The target was a DUF4351 domain-containing protein from Oscillatoriales, possibly a single domain of it, with the sequence: MEESSFYQEIFEKGVQRGFQRGFQQGLQQALQRETSIILRLVRRRVGELEPTTEERIRALSITQWEDLAEALLDFSSPADLTAWLDNVN

The starting antibody Fv had the sequence: VH: EVQLVESGGGLVKPGGSLKLSCAASGFTFELYRMSWVRQTPEKRLEWVAMIKAFRGRTYYPDSVKGRFTISRDNAKNTLYLQMSSLRSEDTAMYYCARESPLFGLEYWGQGTLVTVSS VL: DIQMTQSPASQSASLGESVTITCLASQTIKKAVAWYQQKPGKSPQLLIYAASKLADGVPSRFSGSGSGTKFSFKISSLQAEDFVSYYCQQNFNYVSTFGGGTKLEIK

Folding the sequences together gives this model.
């Protein structure tokens, strides 16, 4: 419980400070496969997600999640997310 | 603003060893996948190593597996390539590159020359 | 490892013409192909990613297409600075590979 609140606080500070150290810290801590944190980072980067895109992200394996995390800072639009998702596996 | 600067190249005899370094700046190094790519005298490009941003996983083609080791020091923003059992066919310009799972190799350094010769 | 067979190895063309370079993958790689330009004495530069998407700042005369195993790269209305070398790369899995390259020469 307190650990989940700690992760939420770190993520929120990172999002409000843009993509500086707080976002990077939140991303590193989300490596514990916290699906809600992953989706919040994606939404922060590319905006609102269509439900089918959200389902595709939820279906990723932990290894594919790590690959998404490595790609995420390079996305400039929702089209980049879709292009990456289309090439998974 | 992204800069990658390779160093440590030189002349080495077959069977020898050499360690390359790549100093990174202008981005948050620890969050990015990093690779080494070489270009032979015949101008062929060969990817030779990649290290993921997370969990330290590394990947190599069969041509260098067991002889080359990629590593990173995130505190120093530095990427390394330890090369051993060097052969004449390892002679190449060695580039450090920041890799994106989406873009491929978006940023490249200037390269450092490795010559393996008797 | 996935093999990338790039053709032609060299191509002559005149200013203003169009050229097409092809890469064949030894297995399906969906659209996970990048194209690079390399000027003499310089490191390669990304032009195209995800088979068909232009990297930032790349002129629209460059284009890419393909899916599965066959990929094409086209330069329309060739400019003097385009007569350099080009490479394809698959980045479908962690072990990536390059095509053999194409040197474009002015006729």
């Amino acid at each position: 419980m307190e650990e989940s609140s700690f992760y939420q606080e770190i993520f929120e500070k990172g999002v409000q400070r843009g993509f500086q150290r707080g976002f990077q810290q939140g991303l590193q801590q989300a490596l514990q496969r916290e699906t809600s944190i992953i989706l919040r980072l994606v939404r922060r980067r590319v905006g609102e997600l269509e439900p089918t895109t959200e389902e595709r992200i939820r279906a990723l394996s932990i290894t594919q999640w790590e690959d998404l995390a490595e790609a995420l800072l390079d996305f400039s639009s929702p089209a980049d997310l879709t292009a990456w998702l289309d090439n998974v596996n | 603003e992204v800069q990658l600067v390779e160093s440590g190249g030189g002349l080495v005899k077959p069977g020898g060893s050499l360690k390359l370094s790549c100093a990174a700046s202008g981005f948050t190094f620890e969050l990015y996948r990093m690779s080494w790519v070489r270009q032979t005298p015949e101008k062929r490009l060969e990817w030779v190593a990649m290290i993921k941003a997370f969990r330290g996983r590394t990947y190599y083609p069969d041509s260098v597996k067991g002889r080359f080791t990629i590593s990173r020091d995130n505190a120093k923003n530095t990427l390394y390539l330890q090369m051993s059992s060097l052969r004449s066919e390892d002679t190449a310009m060695y580039y450090c590159a920041r890799e994106s799972p989406l873009f491929g190799l978006e940023y490249w350094g200037q390269g450092t020359l490795v010559t393996v010769s008797s | 490892d996935i093999q990338m067979t790039q053709s032609p190895a060299s191509q002559s063309a005149s200013l203003g013409e169009s050229v097409t370079i092809t890469c064949l993958a030894s297995q399906t790689i969906k659209k996970a192909v990048a194209w690079y330009q390399q000027k003499p004495g310089k490191s390669p530069q990304l032009l195209i990613y995800a088979a068909s998407k232009l990297a930032d700042g790349v002129p629209s005369r460059f284009s890419g297409s393909g899916s599965g195993t066959k990929f094409s790269f086209k330069i329309s209305s060739l400019q003097a600075e385009d007569f350099v070398s080009y490479y394809c790369q698959q980045n479908f899995n962690y072990v990536s590979t390059f095509g053999g390259g194409t040197k474009l020469e002015i006729k």

The site was largely helical, with an acidic stretch from D67 to D80 and a neighbouring patch at the target's C-terminus. VH R33 and VH K52 formed salt bridges with D67 and E70, while CDR-H3 lay across A71, D74, F75 and W84. VL Y49 and VL Y94 hydrogen-bonded to D80 and D67, respectively, and CDR-L1 met N87 and V88.

All structures and changes in binding came from computation, not experiment. Each mutant was compared with the baseline, the best design up to that point. Binder residues are marked VH or VL, unmarked residues are the target's, and numbering is sequential along each chain.

## Mutant 1

VH L31V, VH R55V and VH R98H together lowered predicted affinity. VH V31 reached F11 as well as L73, and the backbone of VH V55 hydrogen-bonded to Q20. However, VH H98 lost the arginine's glancing contact with D74. Removing positive charge near an acidic surface may have outweighed the gains.

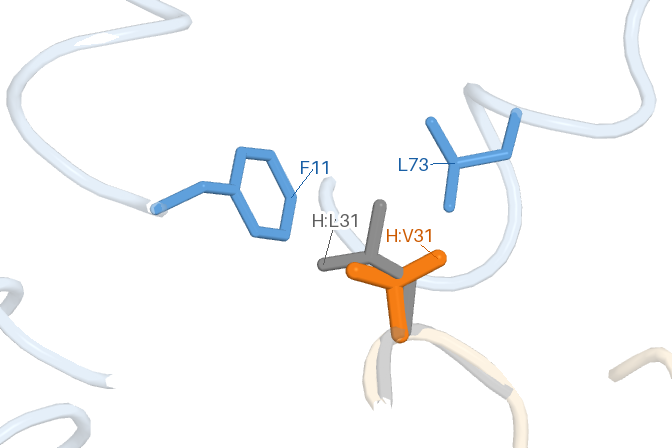
VH L31V beside F11 and L73, with the old side chain gray, the new one orange and target residues blue. In every panel, a dashed line is a polar contact in that particular model; the text follows the consensus of the predictions, so the two can differ.

## Mutant 2

With VH L31W, VH R98Y and VL Y49W, the Fv was predicted to bind far worse. No reliable complex emerged, so the new contacts were unknown. Possible causes included crowding near L73, loss of a positive charge near D74, and removal of the hydroxyl that had bonded to D80.

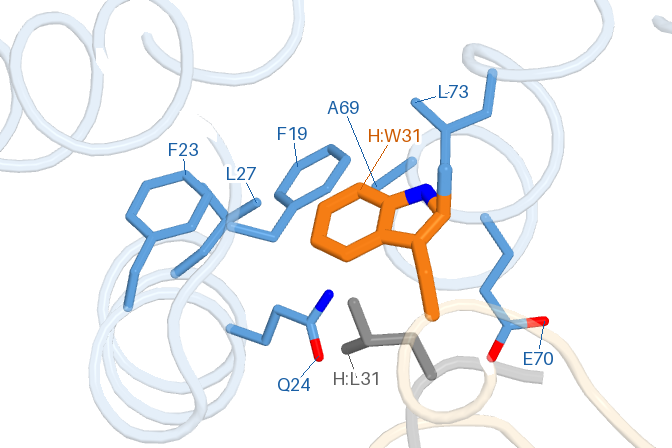
VH L31W with target residues including F23, L27 and L73.

## Mutant 3

Predicted affinity was much lower for VH K52Y, VL K30R and VL Y94R. VH Y52 hydrogen-bonded to D67 but could not reproduce the lysine's salt bridges with E66, D67 and E70. VL R30 bonded to the backbone of D86 and V88, and VL R94 paired with D67. These gains apparently did not compensate, particularly as VH L102 left W84 and VL Y49 lost its bond to D80.

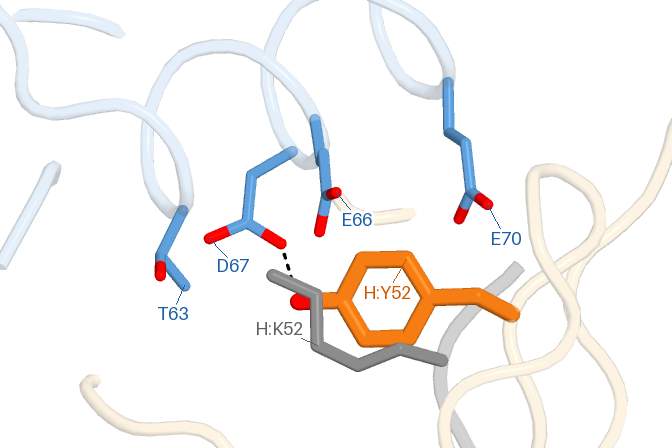
VH K52Y beside E66, D67 and E70.

## Mutant 4

The mutant carrying VH T28K, VH R33S and VL Y94I was predicted to bind worse. Serine at VH 33 offered hydrogen bonds to E70 in place of salt bridges with D67 and E70, and VL I94 lost the tyrosine's hold on T63 and D67. VH 28 made no lasting contact in either form. Weaker engagement of the acidic helix was the likely cost.

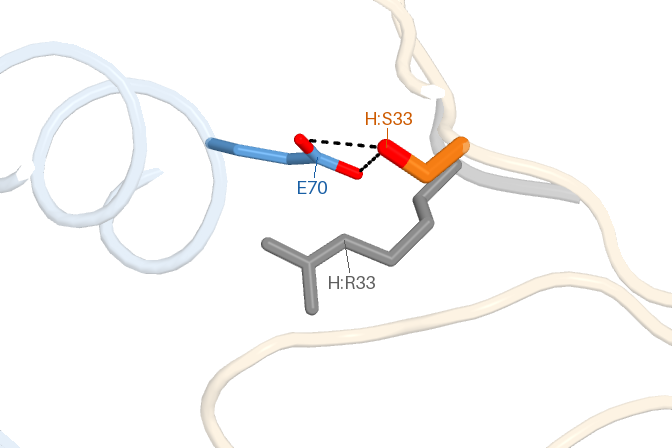
VH R33S beside E70.

## Mutant 5

Combining VH R57Y, VL A32Q and VL F92L gave a far lower predicted affinity. VH Y57 lost a marginal contact with T63, VL Q32 still rested against N87, and VL L92 only grazed N87, whereas phenylalanine had lain against N89. VL K53 also left A83. These modest changes did not readily explain so large a drop.

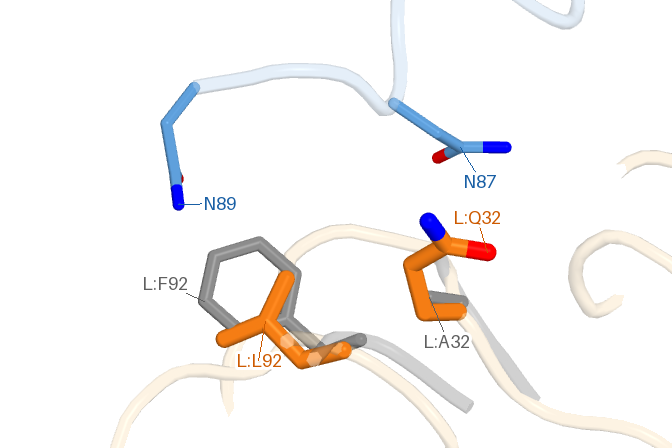
VL A32Q and VL F92L near N87 and N89.

## Mutant 6

VH Y32H, VH R33W and VL Y94F were together predicted to bind much worse, and the complex could not be modelled with confidence. Tryptophan could not supply the arginine's charge to D67 and E70, and phenylalanine lacked the hydroxyl that had bonded to D67. Either loss might have mattered, as might the smaller ring facing L73.

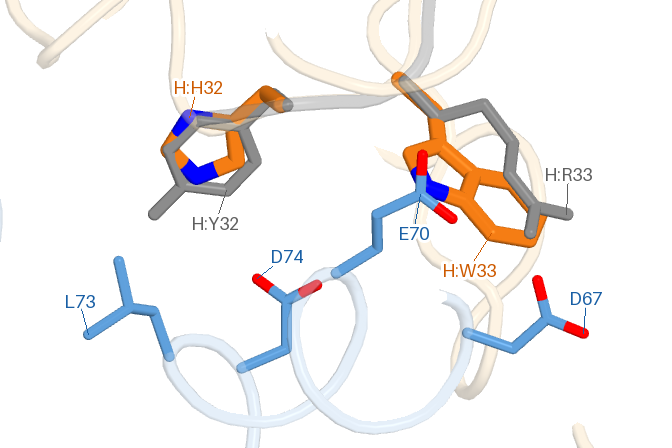
VH R33W and VH Y32H with D67, E70, L73 and D74.

## Mutant 7

The single replacement VH F103K raised predicted affinity. Phenylalanine had merely leaned against D74, whereas lysine hydrogen-bonded to the D74 backbone and to S76. A flexible, positively charged donor evidently suited this polar, acidic spot better than an aromatic ring. VH S100 and VL Y49 also gained packing against D74 and D80, respectively. This mutant became the baseline.

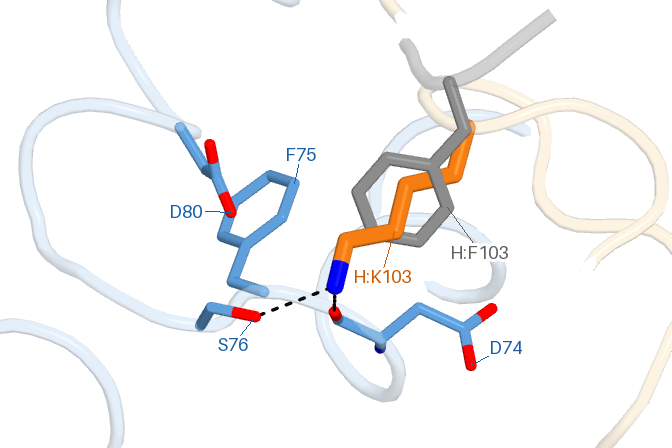
VH F103K among D74, F75, S76 and D80.

## Mutant 8

Adding VH R55G, VH E106I and VL N93T produced an Fv predicted to bind better. VH E106 had placed a negative charge close to D74; isoleucine removed it and lay against that residue. VH G55 gave up a salt bridge with E66, and VL 93 still only brushed N89. Meanwhile, VH K103 gained a salt bridge with D80, and VH K52 one with E70. Relief of repulsion was a plausible explanation, although no replacement was tested alone. All three were carried into the new baseline.

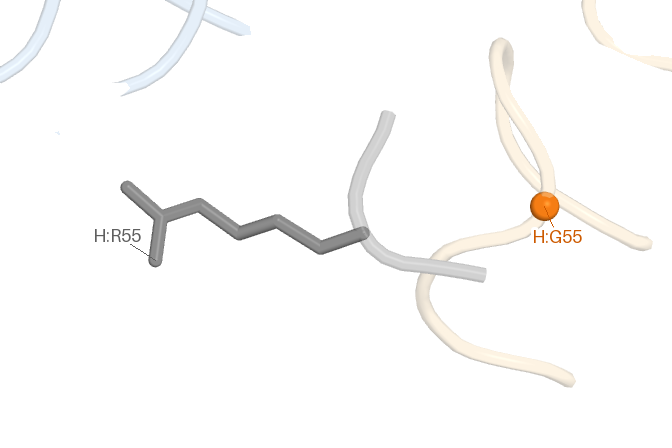
VH R55G, with no target residue close enough to be drawn.

## Mutant 9

Predicted affinity fell sharply with VH L31I, VH L102W and VL Y49V. VH W102 kept the leucine's contacts with F75, D80, A83 and W84 and extended to A71 and D74, while VH I31 exchanged F11 for L73. VL V49 lost D80 altogether, and the salt bridges from VH K52 to E70 and VH R98 to D74 disappeared. The extra bulk may have displaced polar contacts worth more than the added packing.

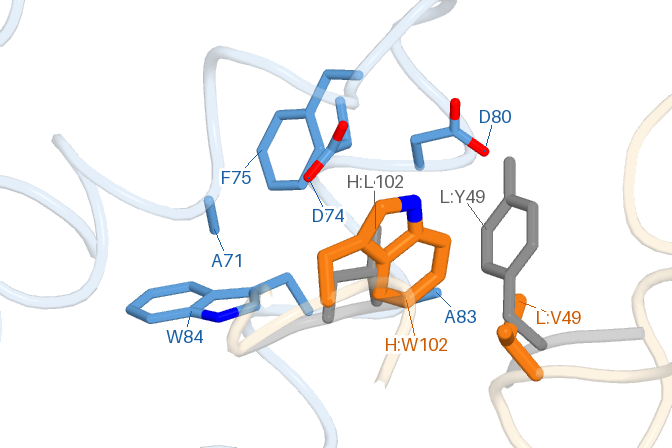
VH L102W and VL Y49V with target residues including F75, D80 and W84.

## Mutant 10

VH F54I alone left predicted affinity essentially unchanged. Phenylalanine had touched F11, whereas isoleucine settled against L27, Q28, E66 and E70, with a backbone hydrogen bond to E70. VH K52 lost its salt bridge with E70, so gains and losses may have cancelled. The baseline was retained.

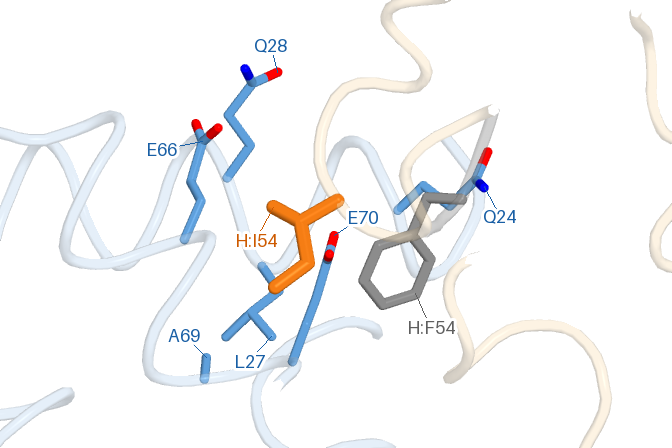
VH F54I with target residues including L27, Q28, E66 and E70.

## Mutant 11

The Fv with VH T28D, VL K53Y and the reversion VL T93N was predicted to bind about as well as the baseline, which was kept. VH D28 lost a hydrogen bond to S4, VL Y53 met A83 as lysine had, and VL N93 no longer brushed N89. These peripheral positions appeared tolerant, suggesting that VL N93T had contributed little earlier.

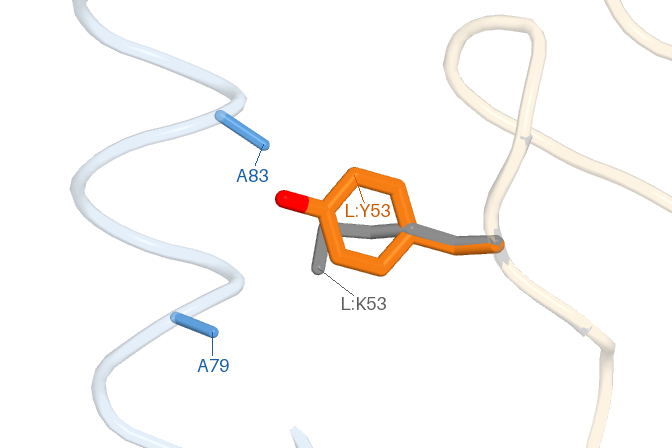
VL K53Y near A79 and A83.

## Mutant 12

VH Y32H, VH F54E and VL Y49E brought a large decrease in predicted affinity. VH H32 still met L73, and VH E54 touched Q24 instead of F11. VL E49 lost the bond to D80, and VH L102 slipped from F75 and D80 towards N87. Adding carboxylates opposite an acidic site probably disturbed the fit.

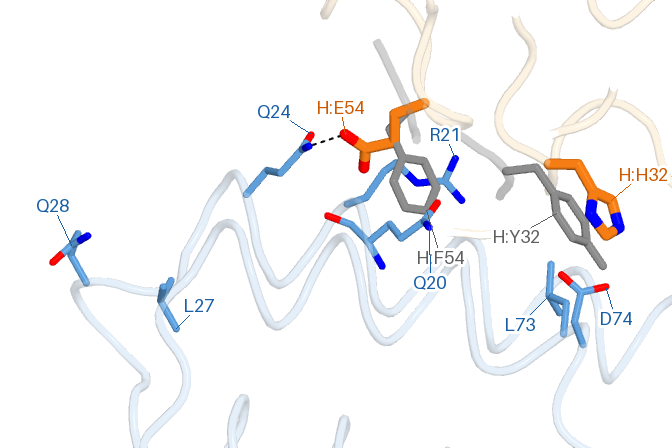
VH F54E and VH Y32H with target residues including Q24, L27 and L73.

## Mutant 13

For VH P101K, VH I106D and VL F92M, predicted affinity was far lower, and no dependable binding geometry was found. Proline had fitted against E70 and A71 and may have held CDR-H3 in shape, while aspartate restored negative charge at the position facing D74. Their effects could not be separated from that of replacing the ring beside N89.

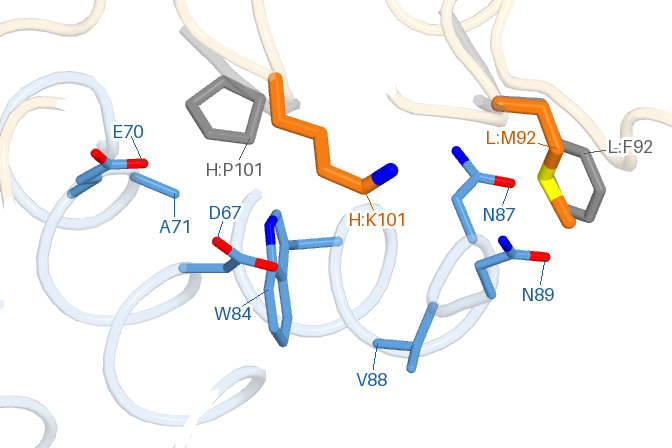
VH P101K and VL F92M with target residues including E70, A71 and N89.

## Mutant 14

Together, VH F54Y, VH R98M and VL A32G were predicted to bind worse. VH Y54 left F11 for a broad surface including Q24, L27 and E70. However, neutral VH M98 could not maintain the salt bridge with D74, and VL G32 lacked the methyl group that had rested against N87. Those losses probably outweighed the wider aromatic contact.

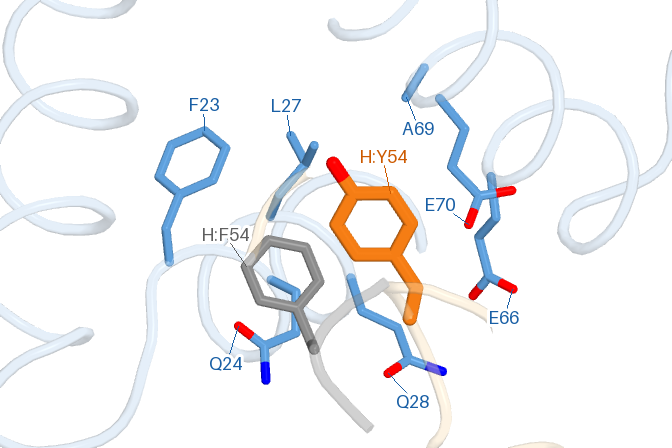
VH F54Y with target residues including Q24, L27, E66 and E70.

## Mutant 15

Predicted affinity hardly moved with VH E30S, VL K53F and VL F92Q. VH S30 only skimmed Q24, and VL F53 preserved the contact with A83. VL Q92 replaced packing against N89 with hydrogen bonds to N89 and the N87 backbone, apparently a workable exchange at this polar terminus, although VH K52 lost its salt bridge with E70. The baseline stood.

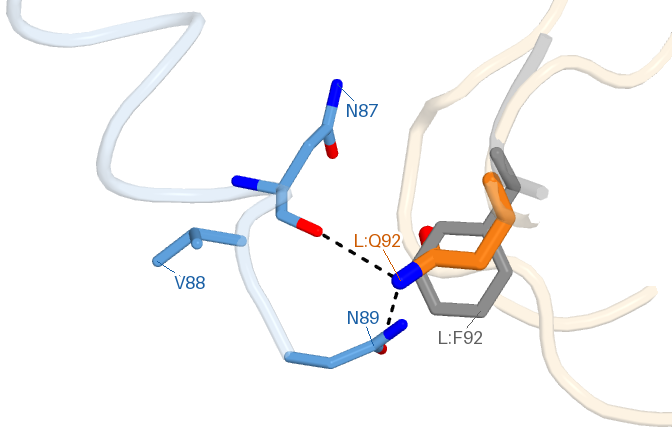
VL F92Q beside N87, V88 and N89.

## The resulting design

The best design was mutant 8, which carried VH R55G, VH F103K, VH E106I and VL N93T. Its interface was modelled with confidence, and it was predicted to bind far better than the starting Fv.

Its sequence was: VH: EVQLVESGGGLVKPGGSLKLSCAASGFTFELYRMSWVRQTPEKRLEWVAMIKAFGGRTYYPDSVKGRFTISRDNAKNTLYLQMSSLRSEDTAMYYCARESPLKGLIYWGQGTLVTVSS VL: DIQMTQSPASQSASLGESVTITCLASQTIKKAVAWYQQKPGKSPQLLIYAASKLADGVPSRFSGSGSGTKFSFKISSLQAEDFVSYYCQQNFTYVSTFGGGTKLEIK

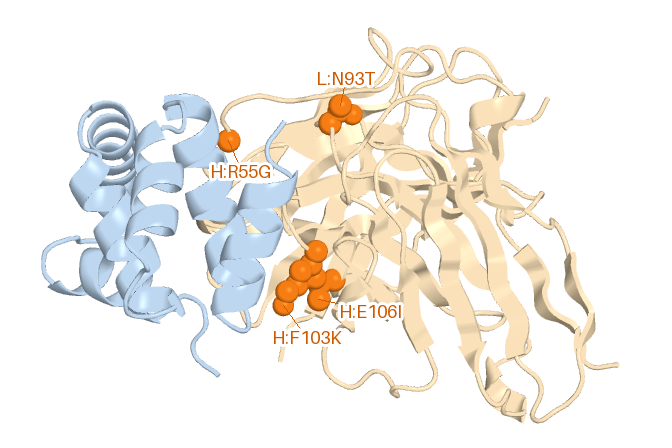
The final complex, with the target pale blue, the binder pale orange and side chains that differ from the start as orange spheres.

## What the target required

The predictions favoured positive charge aimed at the acidic stretch: VH R33 and VH K52 at D67 and E70, VH R98 at D74, and VH K103 at D74, S76 and D80, with a neutral side chain at VH 106. They also favoured tyrosines at VL 49 and VL 94 to hydrogen-bond with D80 and D67. Compact nonpolar residues carried the packing: VH P101 against E70 and A71, VH L102 against F75, A83 and W84, and VL A32 against N87. Only the lysine's benefit at VH 103 was isolated; the other preferences were inferred from combined replacements.

There appeared to be latitude for isoleucine at VH 54, an aromatic ring at VL 53 and glutamine at VL 92. The predictions argued against placing carboxylates near D74 or D80, removing the central basic residues or tyrosine hydroxyls, and adding bulk at the expense of salt bridges.